Q: The target is a DUF1273 domain-containing protein from Bacillaceae.

Target sequence: MYEVLAVTGYKPHELGIFNQKHPHLPYLKKAIQKKLRALKEDTDFVWLLTSGQPGVEQWAAEALIGLKDEYPDLKLATLAPFYNQDERWKEDWKTAYEFIWEQSDYKDFISKCPYDNPAQLKMKNQFIVEKSSAFLVLYDEATPGSPDFYLTYANKKHEAADYPIFYLTPEEIEDSVREEQDGWI

Starting binder: MDERVLEGLDLVPRDPERVRRHAERLGIPTRGKSTERLREMIMIFLYSEFEPYSEDVLEEIIEEALR

Structure prediction before any mutation:
């Protein structure tokens, strides 16, 4: 099975979400949670792994925490690229990150130093792919964006090993929300 | 393209050799890409990583990353 599921996706600005009070955000979080539930059933993953970045990574971590009552074996891992990555972030994202960090069953720093240069961000992407068994990305190939930089490494691993890549598209999220509102299961 | 990414292109060097070095440092594949395309990809990478920062420091941190 695939013990460690890494998760990333579009950043908030790529989805047009500029704060945590955006009216679509609760539906987006529900769709992410629904996908994580399905993947728990399909892969029997135990660890959700993110770097705690704003956007899909934080939303997936929050969804995972909410699933622990249903699946008590689930664990959250946060691997930050360097010390204090959130220290100059806008308050909404910083508050969410600190909660996720507190709730993480495992947490560590990929570079054991403060931010020094942007190569540390590349190293974070490489390390998370290296340490994971499977990859989930909120991404649509028709709308290229920041997830491409992670997918460079994930695709190489997929071609070289048994490393599945799962996708959740913005369109699938919209369809899932519509089904839930219409009362369909 | 995000308007902030487009506006931020002025922060990215224009010298082809510097652009190539930054792209390689970030793990951006450089083969077969124009200098202008690489500048766009560099800015997309950096903006996505630093976009959570407060607006008053965002330009500064991106400029520092590109030195």
């Amino acid at each position: 099975m695939y013990e460690v599921l890494a998760v990333t996706g579009y950043k908030p600005h790529e989805l047009g979400i500029f704060n945590q009070k955006h009216p679509h955000l609760p539906y987006l979080k529900k769709a992410i949670q629904k996908k994580l539930r399905a993947l728990k059933e399909d892969t029997d993953f135990v660890w959700l792994l993110t770097s705690g970045q704003p956007g899909v990574e934080q939303w997936a971590a929050e969804a995972l925490i909410g699933l622990k009552d249903e699946y008590p074996d689930l664990k959250l891992a946060t691997l930050a690229p360097f010390y204090n990555q959130d220290e100059r972030w806008k308050e909404d994202w910083k508050t969410a990150y600190e909660f996720i960090w507190e709730q993480s069953d495992y947490k560590d720093f990929i570079s054991k130093c403060p931010y020094d240069n942007p190569a540390q961000l590349k190293m974070k992407n490489q390390f998370i792919v290296e340490k994971s068994s499977a990859f989930l990305v909120l991404y649509d190939e028709a709308t290229p964006g920041s997830p491409d930089f992670y997918l460079t490494y994930a695709n190489k691993k997929h071609e070289a090993a048994d490393y599945p890549i799962f996708y959740l598209t913005p369109e699938e999220i919209e369809d899932s929300v519509r089904e839930e509102q219409d009362g369909w299961i | 393209m995000d308007e902030r990414v487009l506006e931020g292109l002025d922060l990215v060097p224009r010298d082809p050799e510097r652009v190539r070095r930054h792209a390689e440092r970030l793990g951006i594949p450089t083969r077969g890409k124009s200098t202008e395309r690489l500048r766009e990809m560099i800015m997309i990478f950096l903006y996505s990583e630093f976009e959570p920062y407060s607006e008053d420091v965002l330009e500064e941190i991106i400029e520092e990353a590109l030195r």

All structures and binding effects here are computed predictions, not measurements.

Would the binder bind better or worse after G27L, I28F and E51R?

A: Far worse, by prediction, and no reliable complex emerges. In the starting binder, all three sit in loops: Gly27 grazes the target's Lys122 and Tyr153, Ile28 rests on its Phe149, and Glu51 hydrogen bonds to its His13. Added bulk or the reversed charge could be responsible. The starting design remains the current lead.

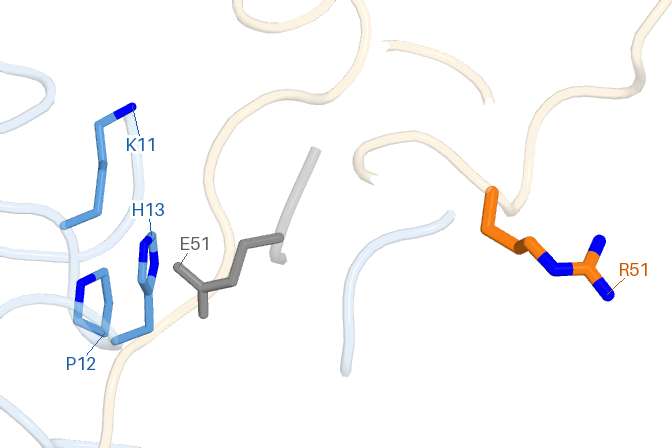
E51R laid onto the starting pose near target Lys11, Pro12 and His13, with the old side chain gray, the new one orange and target residues blue. Dashes in these pictures mark polar contacts in a single prediction; the text follows the consensus of the predictions, so the two can differ.

Q: What does E24I do to affinity for the target?

A: It leaves predicted affinity about the same. Binder position 24, in helix 2, only brushes the target's Lys122 as either glutamate or isoleucine, so its charge seems to matter little. The substitution is not kept.

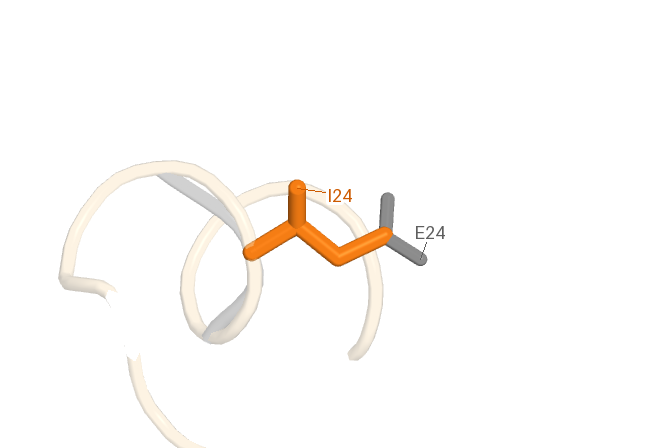
E24I, with no target residue close enough to draw.

Q: Does the variant with F45E, E51F and P52G bind more tightly than the current lead?

A: No, it is predicted to bind far less tightly, with no dependable pose. The binder's Phe45, in helix 3, normally lies against target Leu121 and Phe149, a hydrophobic patch that should suit glutamate poorly. But the binder also gives up Glu51's hydrogen bonding and the Pro52 ring that meets target Pro54 and Trp89, so the cause is uncertain. All three are dropped.

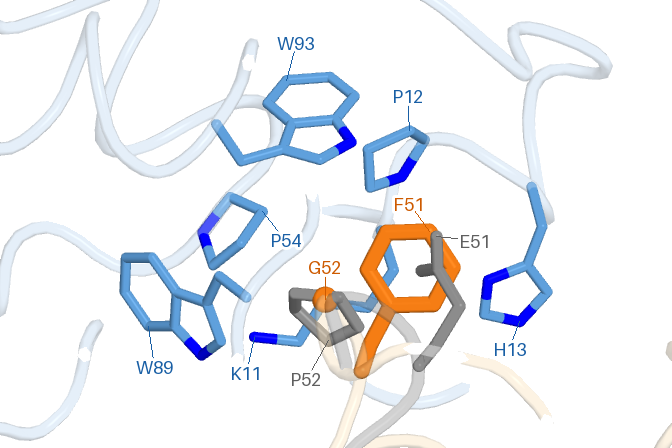
E51F and P52G near target Lys11, His13, Pro54 and Trp89.

Q: Is binding better or worse after Y47G, V57E and A65V?

A: Much worse in the model, which cannot place the binder with confidence. In the current lead, Tyr47 of helix 3 contacts target His13, while Val57 and Ala65 of helix 4 meet target Arg88 and Pro118. Glycine removes a ring and may loosen the helix, and valine may crowd Pro118, but these effects cannot be separated. None is kept.

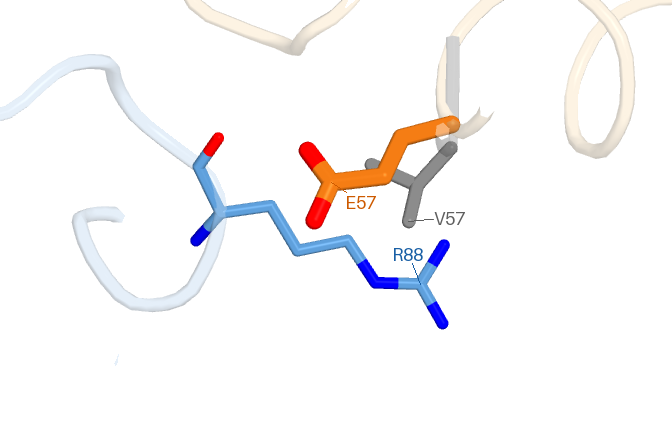
V57E beside target Arg88.

Q: How do L46N, E49D and I61V affect affinity?

A: They sharply reduce predicted affinity, again leaving no trustworthy complex. The binder's Glu49, in helix 3, forms salt bridges with target Lys11 and Lys124, which the shorter aspartate might not reach. Binder Leu46, close to target Pro118, turns polar, and Ile61, against target Tyr115, shrinks. Any of these could contribute, and the current lead stands.

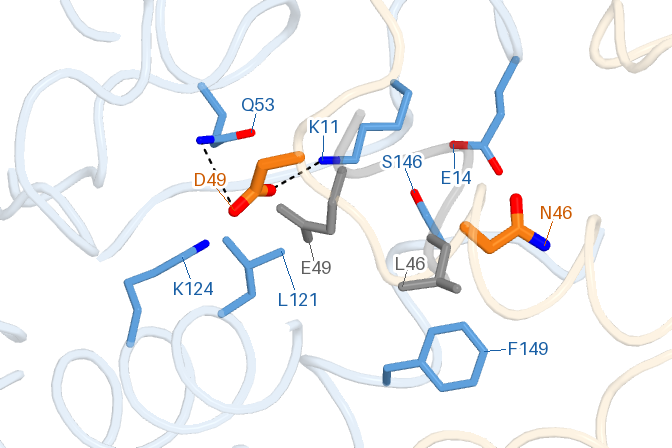
E49D and L46N near target Lys11, Gln53, Leu121 and Lys124.

Q: Does the M41R variant bind more tightly than the current lead?

A: Yes, it is predicted to. Met41, in the binder's helix 3, hardly reaches target Phe149. Arginine lies against that ring and adds a salt bridge to target Asp148. A long side chain with a positive tip appears well matched to an aromatic residue beside an acid. This variant becomes the current lead.

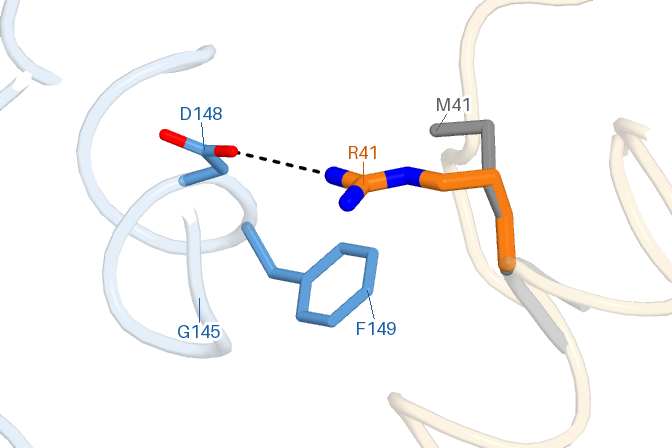
M41R with target Gly145, Asp148 and Phe149.

Q: Would the binder do better or worse with D2E, R41Y and E55D?

A: Worse, the predictions suggest. Binder Tyr41 still touches target Phe149 but loses the salt bridge to Asp148. Binder Glu2 and Ser48 gain hydrogen bonds to target His13, and Asp55 pairs with target Lys90, while Glu51 loses its bond to His13 and Val57 leaves target Arg88. The gains apparently fail to cover the losses, so Arg41 stays and the set is dropped.

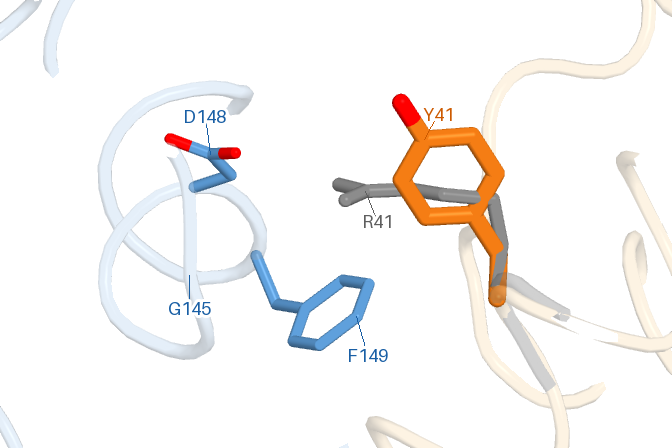
R41Y with target Gly145, Asp148 and Phe149.

Q: What happens to affinity with R25K, R41N and E60Q?

A: It falls in the prediction. In the binder's helix 2, Lys25 keeps the backbone hydrogen bond to target Lys122 but shifts from Pro118 to Ala119. Binder Gln60 loses a faint contact with target Arg88, and Glu51 leaves target Pro12. Asn41 retains target Phe149 but cannot form the salt bridge to Asp148, a plausible cost shared with the previous trial. None carries forward.

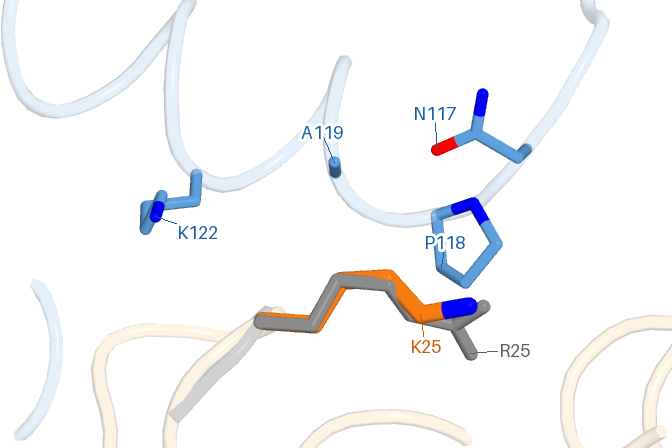
R25K near target Pro118, Ala119 and Lys122.

Q: Does the variant with D2T, R41F and E51N bind more tightly?

A: No, far less tightly, as modelled. Binder Phe41 meets target Phe149 but offers no charge for Asp148. Binder Thr2 lets go of target His13, and Asn51 still touches that histidine but loses glutamate's hydrogen bonds and its contact with target Pro12. Weakening two regions together may explain the size of the drop. The current lead is unchanged.

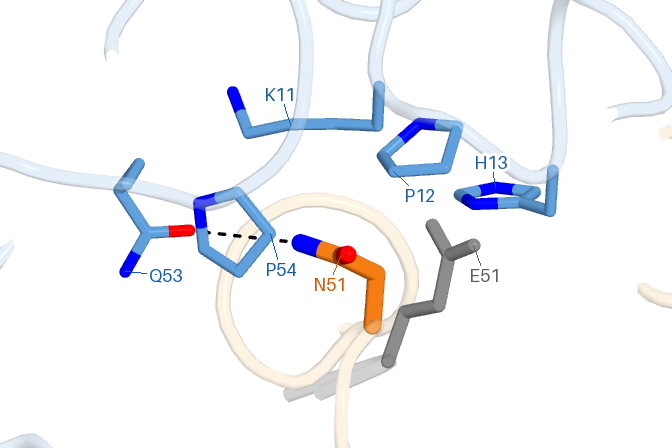
E51N near target Lys11, Pro12 and His13.

Q: Is binding better or worse after R41E, Y47I and S48G?

A: It is predicted to be worse. Binder Glu41 puts a negative charge near target Asp148, ending that salt bridge. In the same helix, Ile47 only skims target His13, and Gly48 is as marginal as the serine it replaces. Binder Glu49 also loses target Lys11, although Asp2 gains a hydrogen bond to His13 and Ile44 reaches target Ser146. The charge reversal is a likely suspect but is not isolated. The set is not adopted.

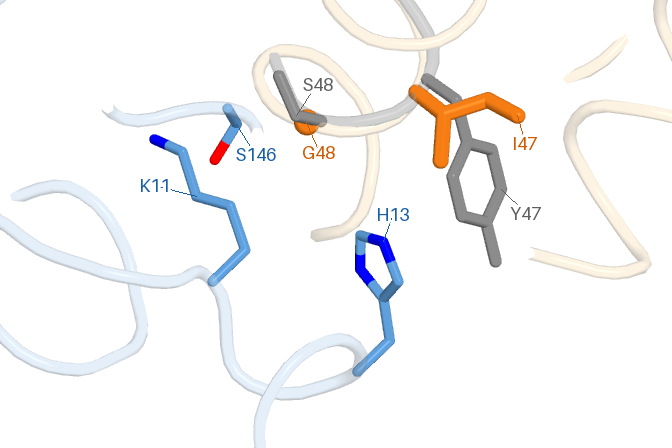
S48G and Y47I near target Lys11, His13 and Ser146.

Q: What do R25L, E51A and P52G do to affinity?

A: They raise predicted affinity. Binder Leu25 moves from target Pro118 to Ala119 and keeps its backbone bond to Lys122. Ala51 trades target Pro12 and His13 for Lys11, while Gly52 gives up the proline's packing but preserves the backbone hydrogen bond with target Lys90.

Nearby, binder Glu49 exchanges its Lys11 salt bridge for hydrogen bonds to target Gln53 and Asn125. A smaller, more flexible loop may allow this, though no single substitution can take credit. The result also suggests that P52G alone does not explain the third trial. All three enter the current lead.

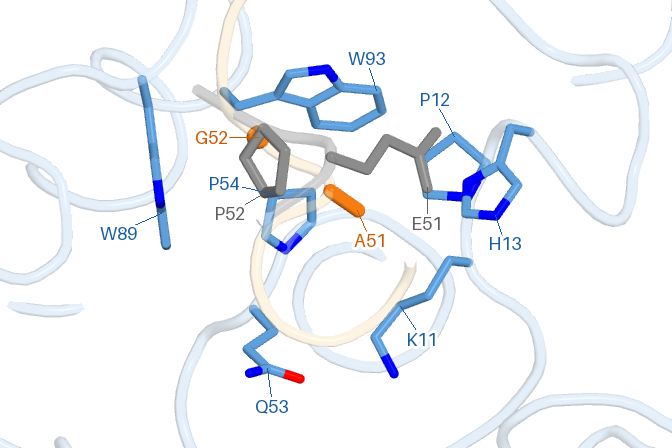
P52G and E51A near target Lys11, His13, Gln53, Pro54 and Trp89.

Q: Does the E24Y variant bind more tightly than the current lead?

A: No, about as tightly, by prediction. Tyrosine, like glutamate and isoleucine here, only grazes target Lys122. Binder Leu46 settles against target Pro118, with no evident benefit. Position 24 seems too peripheral to matter, and Glu24 stays.

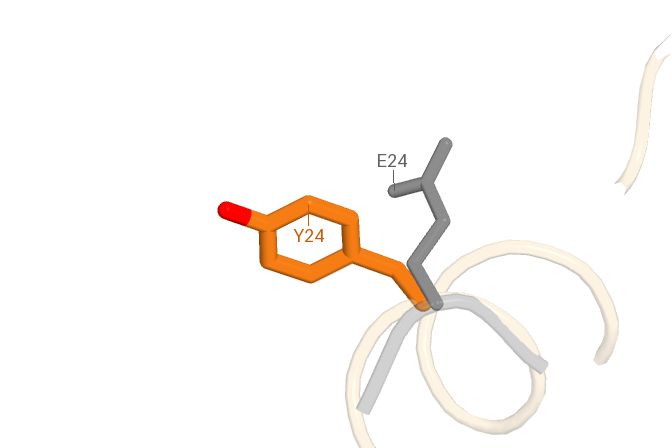
E24Y, with no target residue near enough to show.

Q: Would binding be better or worse after I44R, S54P and E63R?

A: Neither, it should be similar in the model. In the binder's helix 3, Arg44 keeps target Phe149 and swaps Ser146 for Gly145. Binder Pro54 adds target Trp89 to its contact with Lys90, while position 63 remains away from the interface. Binder Leu46 gains target Pro118, but Tyr47 loses His13 and Tyr53 loses Arg88. The changes may offset one another, and none is kept.

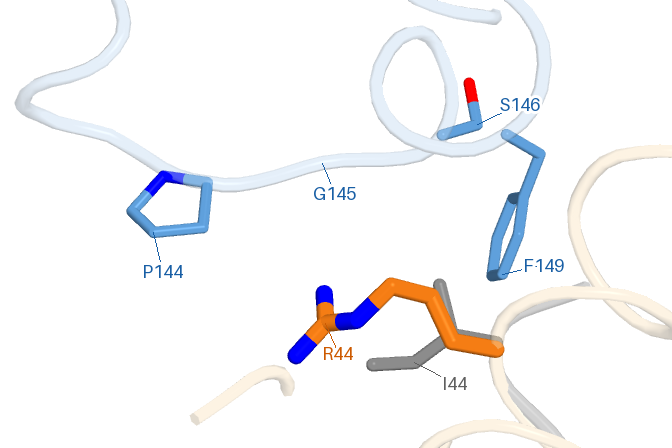
I44R near target Pro144, Gly145, Ser146 and Phe149.

Q: How does affinity respond to Y47I, S48G and S54P?

A: It rises in the prediction. Binder Ile47 still meets target His13, Gly48 remains marginal, and Pro54 rests on target Lys90 as serine does. Elsewhere, binder Arg41 adds packing against target Asp148 and Ile44 against Gly145, while Tyr53 leaves Arg88.

These small shifts do not clearly explain the gain, though proline may steady the loop before helix 4. Y47I and S48G also appear in a weaker variant with R41E, which strengthens the suspicion of Glu41, although the backgrounds differ. All three join the current lead.

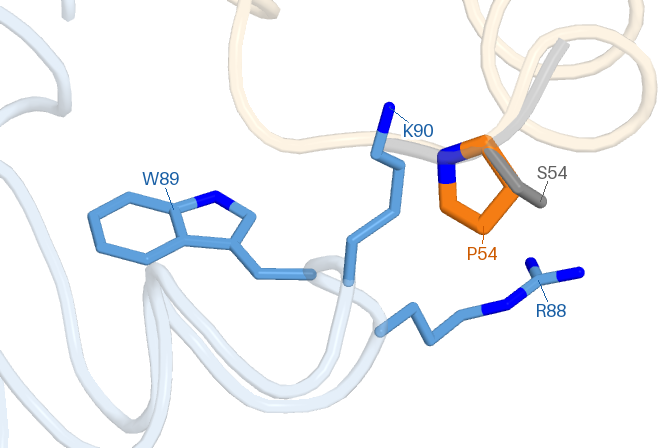
S54P beside target Arg88, Trp89 and Lys90.

Q: Does the L46R variant bind more tightly?

A: No, it is predicted to bind far less tightly. Binder Arg46 makes fuller contact with target Pro118 than leucine does, and Tyr53 regains target Arg88, but Glu49 loses its hydrogen bonds to target Gln53 and Asn125. Leucine may help hold helix 3 in position, which would also fit the poor result for the variant containing L46N. Leu46 is retained.

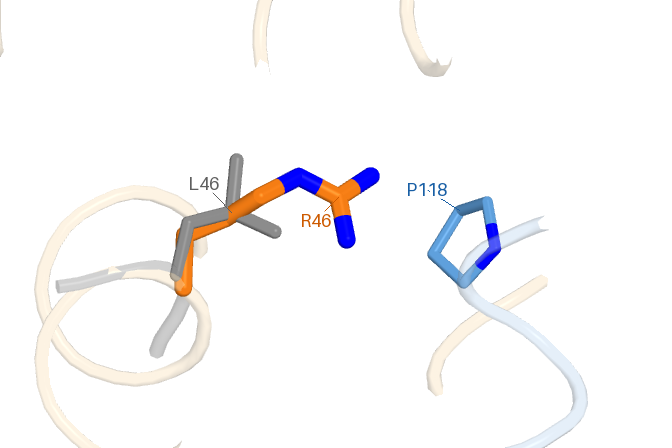
L46R beside target Pro118.

Q: Would the binder bind better or worse after I44V, Y53P and E60Q?

A: Far worse, by prediction, with no credible pose. In the current lead, Ile44 lies against target Gly145 and Phe149, Tyr53 against Trp89, and Glu60 forms a salt bridge with Arg88. The substitutions shorten the first, remove the aromatic ring of the second and neutralize the third, so the blame cannot be assigned. None is kept.

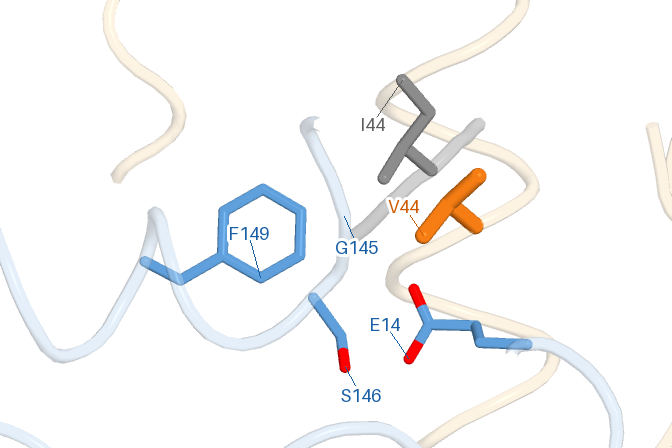
I44V near target Gly145, Ser146 and Phe149.

Q: Which design is best overall?

A: The one carrying R25L, M41R, Y47I, S48G, E51A, P52G and S54P. It is predicted to bind far better than the start, with a confidently modelled interface.

Final binder: MDERVLEGLDLVPRDPERVRRHAELLGIPTRGKSTERLRERIMIFLIGEFAGYPEDVLEEIIEEALR

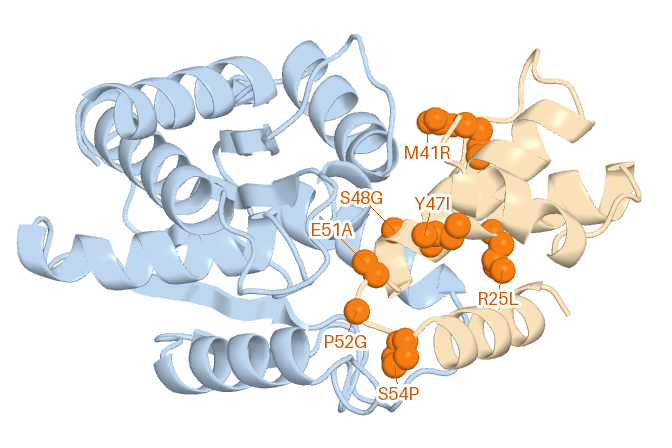
The final complex, with the target pale blue, the binder pale orange and side chains that differ from the start as orange spheres.

Q: What does this target want from a binder?

A: The predictions favor hydrophobic cover for target Phe149, Leu121, Tyr115 and Pro118, supplied by binder Leu26, Ile28, Ile44, Phe45, Phe50, Ile61 and Ala65. Around that surface they favor matched charges: binder Arg41 for target Asp148, Glu60 for Arg88, and Glu49 for Lys124, with hydrogen bonds to Gln53 and Asn125. Arg41 is the only gain traced to a single substitution.

In the binder's loop, the favored combination is small residues at 51 and 52, with a backbone bond to target Lys90, followed by Tyr53 against target Trp89 and Pro54 against Lys90. Binder position 24 appears tolerant.

The clearest thing to avoid is arginine at binder position 46. On less direct evidence, from combined substitutions, the predictions also disfavor removing the positive charge at 41, putting a charge at 45, shortening Glu49, or placing a bulky residue at 51.